A tyrosine stood out at this binding site, where a strand and a helix of the starting design both reached it. It belonged to the target, a bacterial DUF4102 domain-containing protein, and the design was a 91-residue minibinder. All structures and binding outcomes here were predicted by computer, and none was measured in an assay.

Target sequence: MPLSDRAIRSAKPKPKPYKISDGEGMFLLVHPNGSKYFRLKYRYAGKERTLALGVFPATTLCDVTDPAGRFSLA

Starting binder sequence: DNPNPSIVVLLTLEVEEALPGEAKPGISPERFIRKFERNMRMMIRQEAEKNGASPNNVRYFFRPAGAKLPREVSEKEFRRILEEIAREVAQ

Backbone model:
């Protein structure tokens, strides 16, 4: 049930974003542009929280200081 | 700039208004941490391979809820942040 190295590596982009769940509340979000993100939604103190993990090469400072530009282009 | 690019790990926390509800019980902080770190390491390794970079050249960033920009954190602080989140998830 956990996401495997092979599953993450072989996940290919599709015309629409899609998710691959690990069955325990985390999922890999595969964006059409080829980016992959781990996300977890959970509740705390009556609020819903989302934890998002991105891993990418830092070739420029804007890859790090403006992550909204990479995530908000939907 | 570094001639070998760094691998960046960015952890983002977002908060949404939600109806009152129960926390989902059943995942321990320890189990969450192990799973999270395993997935993170696999992603780091794959990204490093894809870009010809070292999987050991890693910079960690965290964007807390409400912050406009992420801040760079040490690996030790990144782990402490993750441990705090893991306790929230378990509750």
């Amino acid at each position: 049930m956990p996401l495997s190295d092979r599953a993450i590596r072989s996940a290919k982009p599709k015309p629409k974003p899609y998710k691959i769940s690990d069955g325990e509340g985390m999922f890999l979000l595969v964006h059409p542009n080829g980016s992959k993100y781990f996300r977890l939604k959970y509740r705390y103190a009556g609020k819903e929280r989302t934890l998002a993990l991105g891993v990418f090469p830092a070739t420029t400072l804007c890859d790090v200081t403006d992550p909204a530009g990479r995530f908000s282009l939907a | 700039d570094n001639p070998n690019p760094s691998i960046v790990v960015l952890l983002t926390l977002e908060v949404e208004e939600a109806l009152p509800g129960e926390a989902k019980p059943g995942i321990s902080p320890e189990r969450f941490i192990r799973k999270f770190e395993r997935n993170m390491r696999m992603m780091i390794r794959q990204e490093a391979e894809k870009n010809g970079a070292s999987p050991n050249n890693v910079r960690y960033f965290f964007r807390p809820a409400g912050a406009k920009l992420p801040r760079e954190v040490s690996e030790k602080e990144f782990r402490r942040i993750l441990e705090e989140i893991a306790r929230e998830v378990a509750q």

The binder's first strand ran along the edge of a target sheet, forming backbone hydrogen bonds with target E48, T50, A52, G54, F56 and A58. Its first helix covered a hydrophobic face that included target M26, F38, L40 and L53, while its second helix met that tyrosine, Y42. Salt bridges lined the rim. Each round tested a replacement in the best design so far.

Round 1 made the replacement F36M in the binder's first helix, where the phenylalanine had rested against target M26 and L53. The design ranked higher than the start, and F36M was carried forward. The methionine kept both partners, and binder L13 and F32 now reached target L51, although binder M40 lost target L53. A flexible hydrophobic chain probably let its neighbors settle more closely than the rigid ring had.

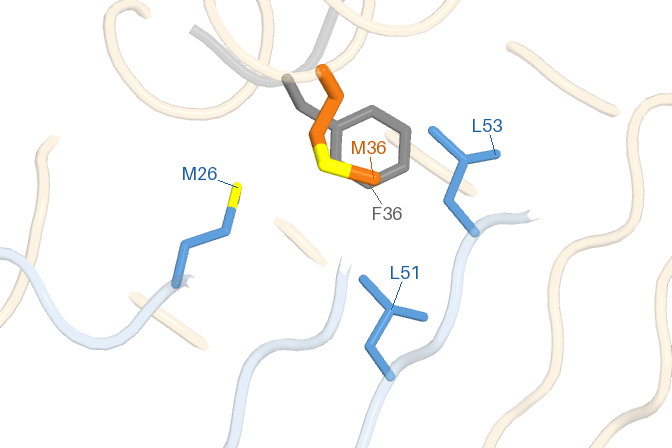
F36M beside target M26, L51 and L53, with the old side chain in gray, the new one in orange and target residues in blue. Dashes in these pictures mark polar contacts in a single prediction; the text follows the consensus of the predictions, so the two can differ.

Round 2 tried E17R at the end of the first strand, where the glutamate had formed a salt bridge with target K47. The ranking hardly moved, and the glutamate stayed. The arginine only grazed target E48, and binder V15 and A18 lost their packing against target K47. Binder Q46 gained a hydrogen bond to target D5, so the losses may have been either minor or offset.

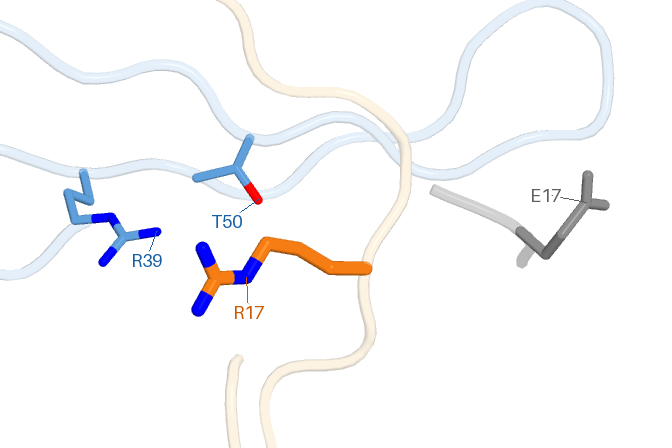
E17R near target R39 and T50, with the old binder laid onto the new pose.

In round 3, Q91A shortened the binder's C-terminal residue, which had only brushed target Y44. Predicted affinity was about the same, so the replacement was dropped. The alanine sat against that tyrosine, but a small contact at the end of a chain apparently added little.

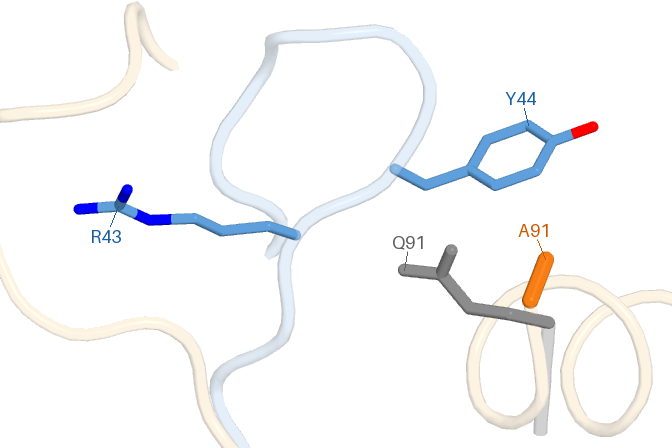
Q91A with target R43 and Y44.

Round 4 brought Q46V to the first helix, where the glutamine had lain against target R9. The result ranked level with the best design so far and was not kept. Valine touched the same arginine, suggesting that either side chain could supply this packing.

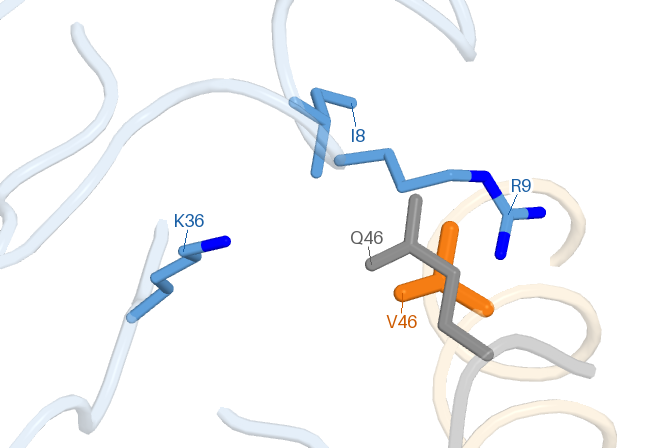
Q46V among target I8, R9 and K36.

Round 5 tested L19I in the loop after the first strand, where the leucine's backbone had hydrogen-bonded to target R43. Predicted affinity held steady, and leucine remained. Isoleucine made the same bond, as might be expected of an interaction that used the binder's main chain.

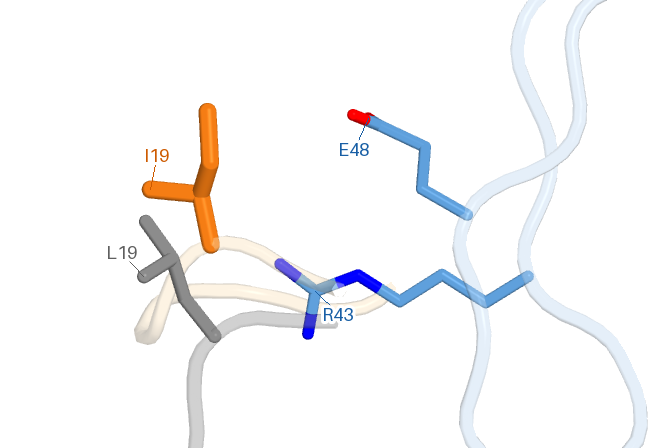
L19I near target R43 and E48.

In round 6, N51H changed the end of the first helix, where the asparagine had leaned on target P57. The design ranked about the same and was set aside. Histidine met the proline too, and its ring seemed to offer no advantage. Nearby, binder Q46 gained a hydrogen bond to target D5 while binder E47 lost touch with target F56.

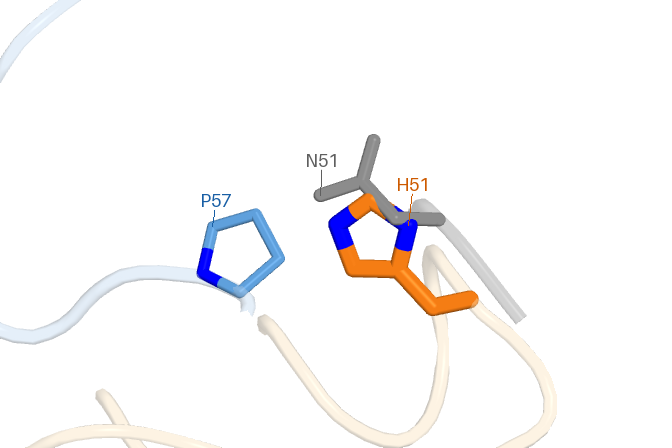
N51H next to target P57.

Round 7 made R31A in the first helix, at an arginine that had paired with target E24. Predicted affinity was essentially unchanged, and the arginine was retained. Alanine had no lasting contact with the target, though binder M43 picked up target G54. Salt bridges at a rim often contribute little because water competes for both charges, which may have been the case here.

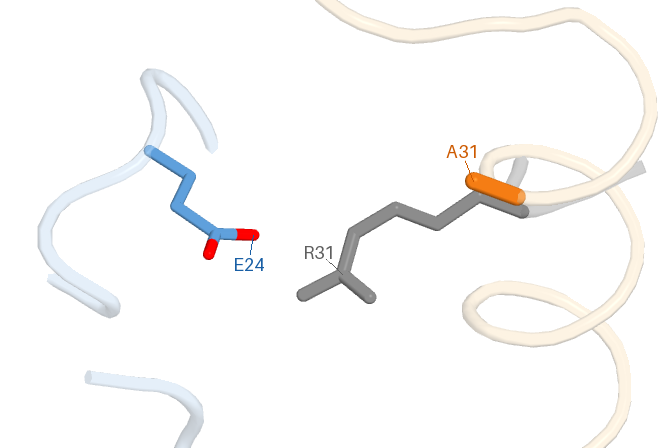
R31A opposite target E24.

Round 8 introduced R38Y further along that helix, where the arginine had skimmed target L3, S4 and D5. The ranking showed no real change, so the best design so far stood. The tyrosine lay against target D5 and hydrogen-bonded to its backbone. The contacts did not explain why this brought no gain.

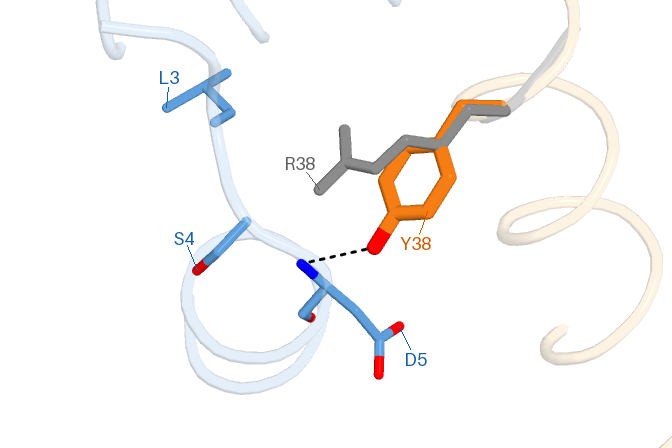
R38Y alongside target L3, S4 and D5.

Round 9 placed V15E in the first strand, where the valine had touched target K47 and R49. Predicted affinity rose, and V15E joined F36M in the best design so far. The glutamate still lay against both residues and added a salt bridge to R49, although binder L13 lost contact with that arginine. Glutamate likely suited this positive patch because its carbon stem preserved the packing while its tip supplied the opposite charge.

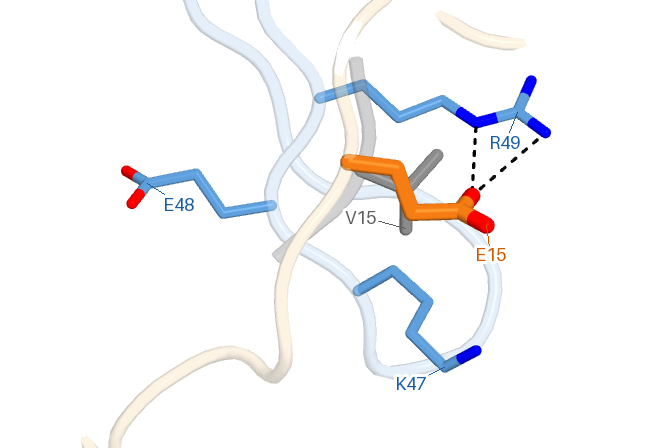
V15E with target K47, E48 and R49.

In round 10, V9F altered a first-strand residue that had made only glancing contact with target L53, G54 and V55. The design ranked far lower and was discarded. The phenylalanine pressed against target L53 and V55, and binder M40 regained target L53, but binder E47 lost target F56 and P57. The large ring may have crowded the space between the strand and the first helix, making its new contacts costly.

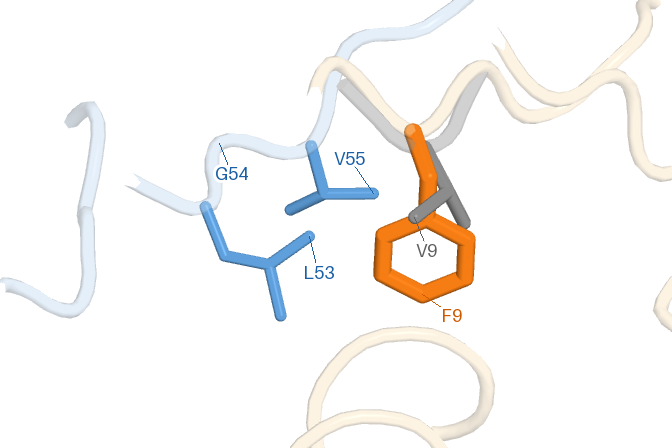
V9F beside target L53, G54 and V55.

Round 11 tried A53L in the binder loop after the first helix, where the alanine had no consistent target contact. This design ranked higher, and A53L was carried forward with F36M and V15E. The leucine only just reached target P57. Elsewhere, binder K35 gained packing against target D22, while binder M43 lost target K36 and binder E47 lost target P57. These shifts gave no clear explanation, though the leucine might have steadied the binder's own loop.

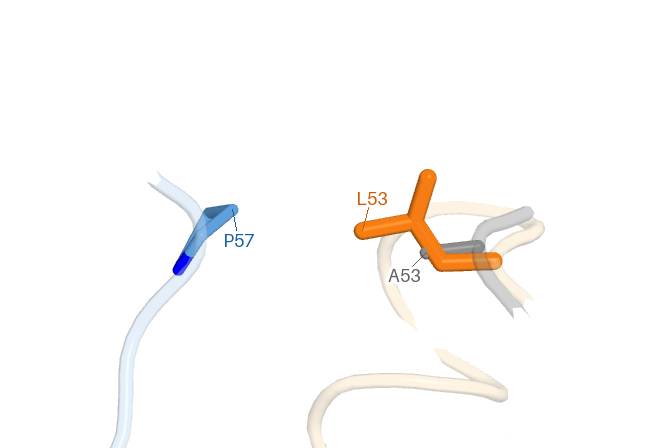
A53L near target P57.

Round 12 made P5E just before the first strand, where the proline had rested on target T59. Predicted affinity fell, so proline stayed. The glutamate found no stable partner, binder N4 took over the contact with T59, and binder V8 lost target V64. Proline restricts the backbone, and that stiffness may have helped position the start of the strand.

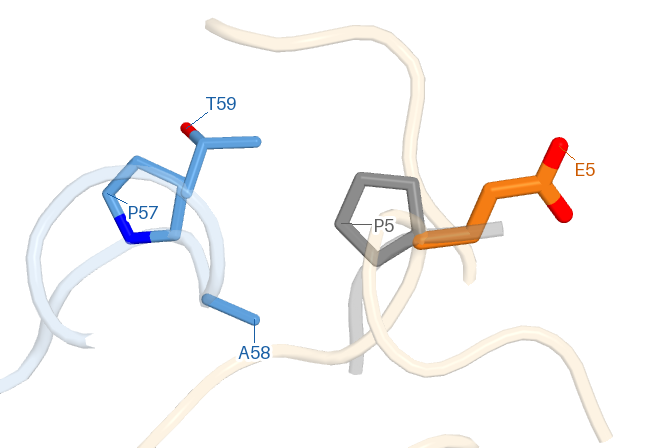
P5E with target P57, A58 and T59.

Round 13 revisited binder position 15 with E15W, replacing the glutamate that had touched target K47 and formed a salt bridge with R49. Predicted affinity fell sharply, and the glutamate was kept. Tryptophan contacted both residues but could not form the bridge, and binder L13 lost target Y42, among other shifts. Valine had lacked the bridge too, so the size of the drop probably reflected excess bulk as well as lost charge.

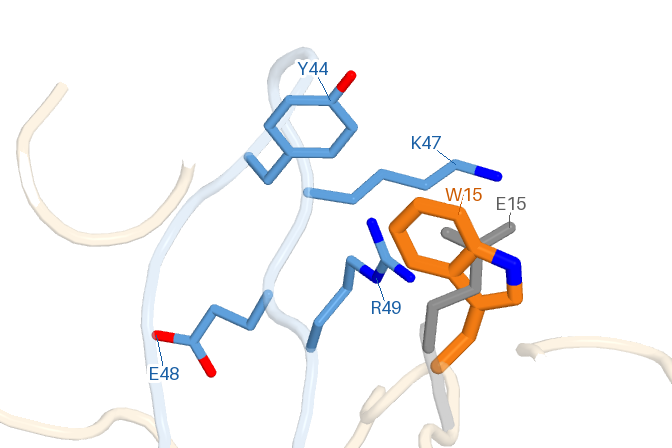
E15W among target Y44, K47, E48 and R49.

In round 14, T12E changed the middle of the first strand, where the threonine had paired its backbone with target A52 and nestled against target F71. The design ranked lower and was not adopted. Glutamate kept the backbone bond but lost the phenylalanine. Threonine's branched side chain favors strands and offers a methyl group for packing, and either property could have mattered.

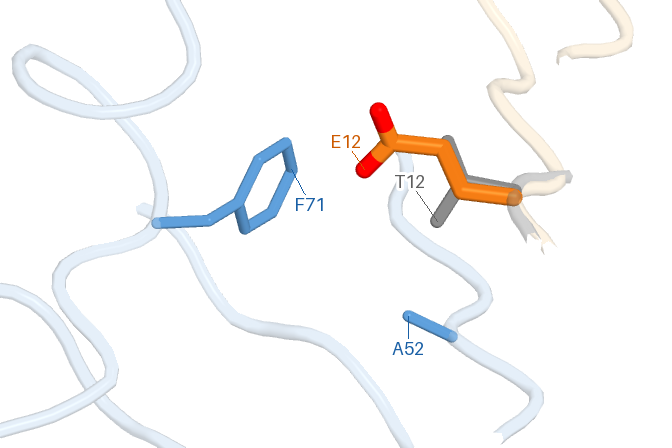
T12E beside target A52 and F71.

Round 15 tested K24L in the loop leading to the first helix, where the lysine had no persistent target partner. Predicted affinity fell, leaving the best design so far unchanged. The leucine reached target Y42 and R43, and the loop's contacts rearranged: binder E22 and P25 gained interactions, while binder A18 lost target R43 and binder I27 lost target E24. Drawing the leucine onto the target may have pulled the loop out of a more favorable shape.

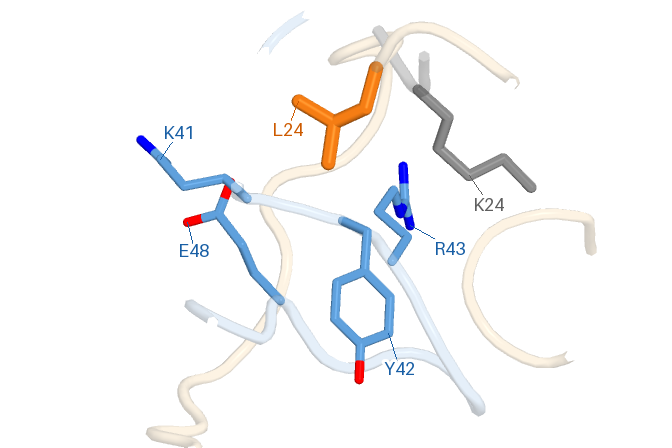
K24L near target K41, Y42, R43 and E48.

Round 16 made V8L in the first strand, where the valine had paired its backbone with target F56 and fitted among F56, A58 and V64. The design ranked lower, and valine remained. Leucine preserved the backbone bond but packed only against A58, suggesting that the shorter, beta-branched valine fitted better. Binder K35 also lost its hydrogen bond to target D22, but that had happened in rounds 12, 14 and 15 too, so it said little about this position.

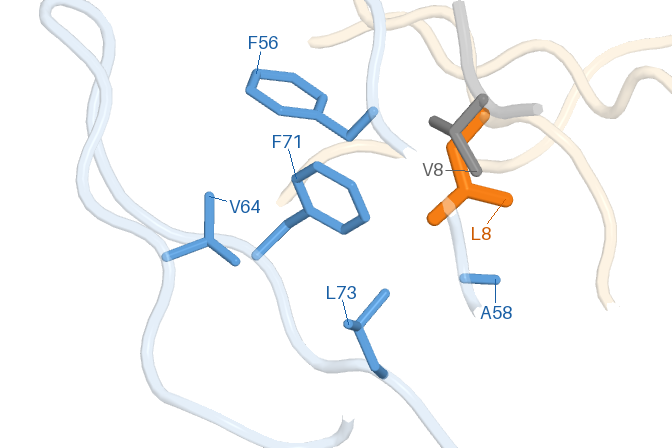
V8L with target F56, A58, V64, F71 and L73.

The best design overall was F36M+V15E+A53L, which ranked far higher than the start and had a confidently predicted interface.

Final binder sequence: DNPNPSIVVLLTLEEEEALPGEAKPGISPERFIRKMERNMRMMIRQEAEKNGLSPNNVRYFFRPAGAKLPREVSEKEFRRILEEIAREVAQ

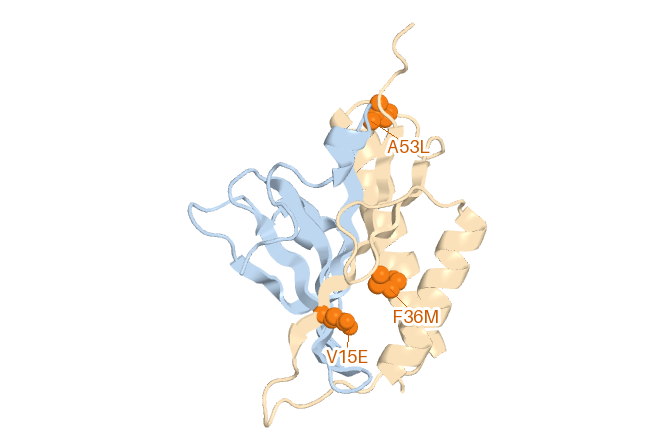
The whole final complex, with the target in pale blue, the binder in pale orange and the side chains of F36M+V15E+A53L as orange spheres.

Taken together, the predictions favored a binder that extended the target's sheet through the backbones of binder positions 6, 8, 10, 12, 14 and 16. Along that strand, compact beta-branched residues did better than the alternatives tried at 8, 9 and 12, and glutamate did best at 15, facing target K47 and R49. Binder L11, L13, F32, M36, M43, I85 and V89 covered the hydrophobic face, with binder E88 hydrogen-bonding to target Y42. Of those, only position 36 was varied, and flexible methionine outranked phenylalanine. In the binder's loops, the predictions preferred proline at 5, lysine at 24 and leucine at 53.

Binder positions 17, 19, 31, 38, 46, 51 and 91 tolerated their replacements without benefit. The predictions argued most strongly against large aromatic rings at 9 and 15, and also against glutamate at 5 or 12 and leucine at 8 or 24. They favored a snugly paired strand, adaptable hydrophobic packing beside it and a negative charge at the target's K47 and R49 patch.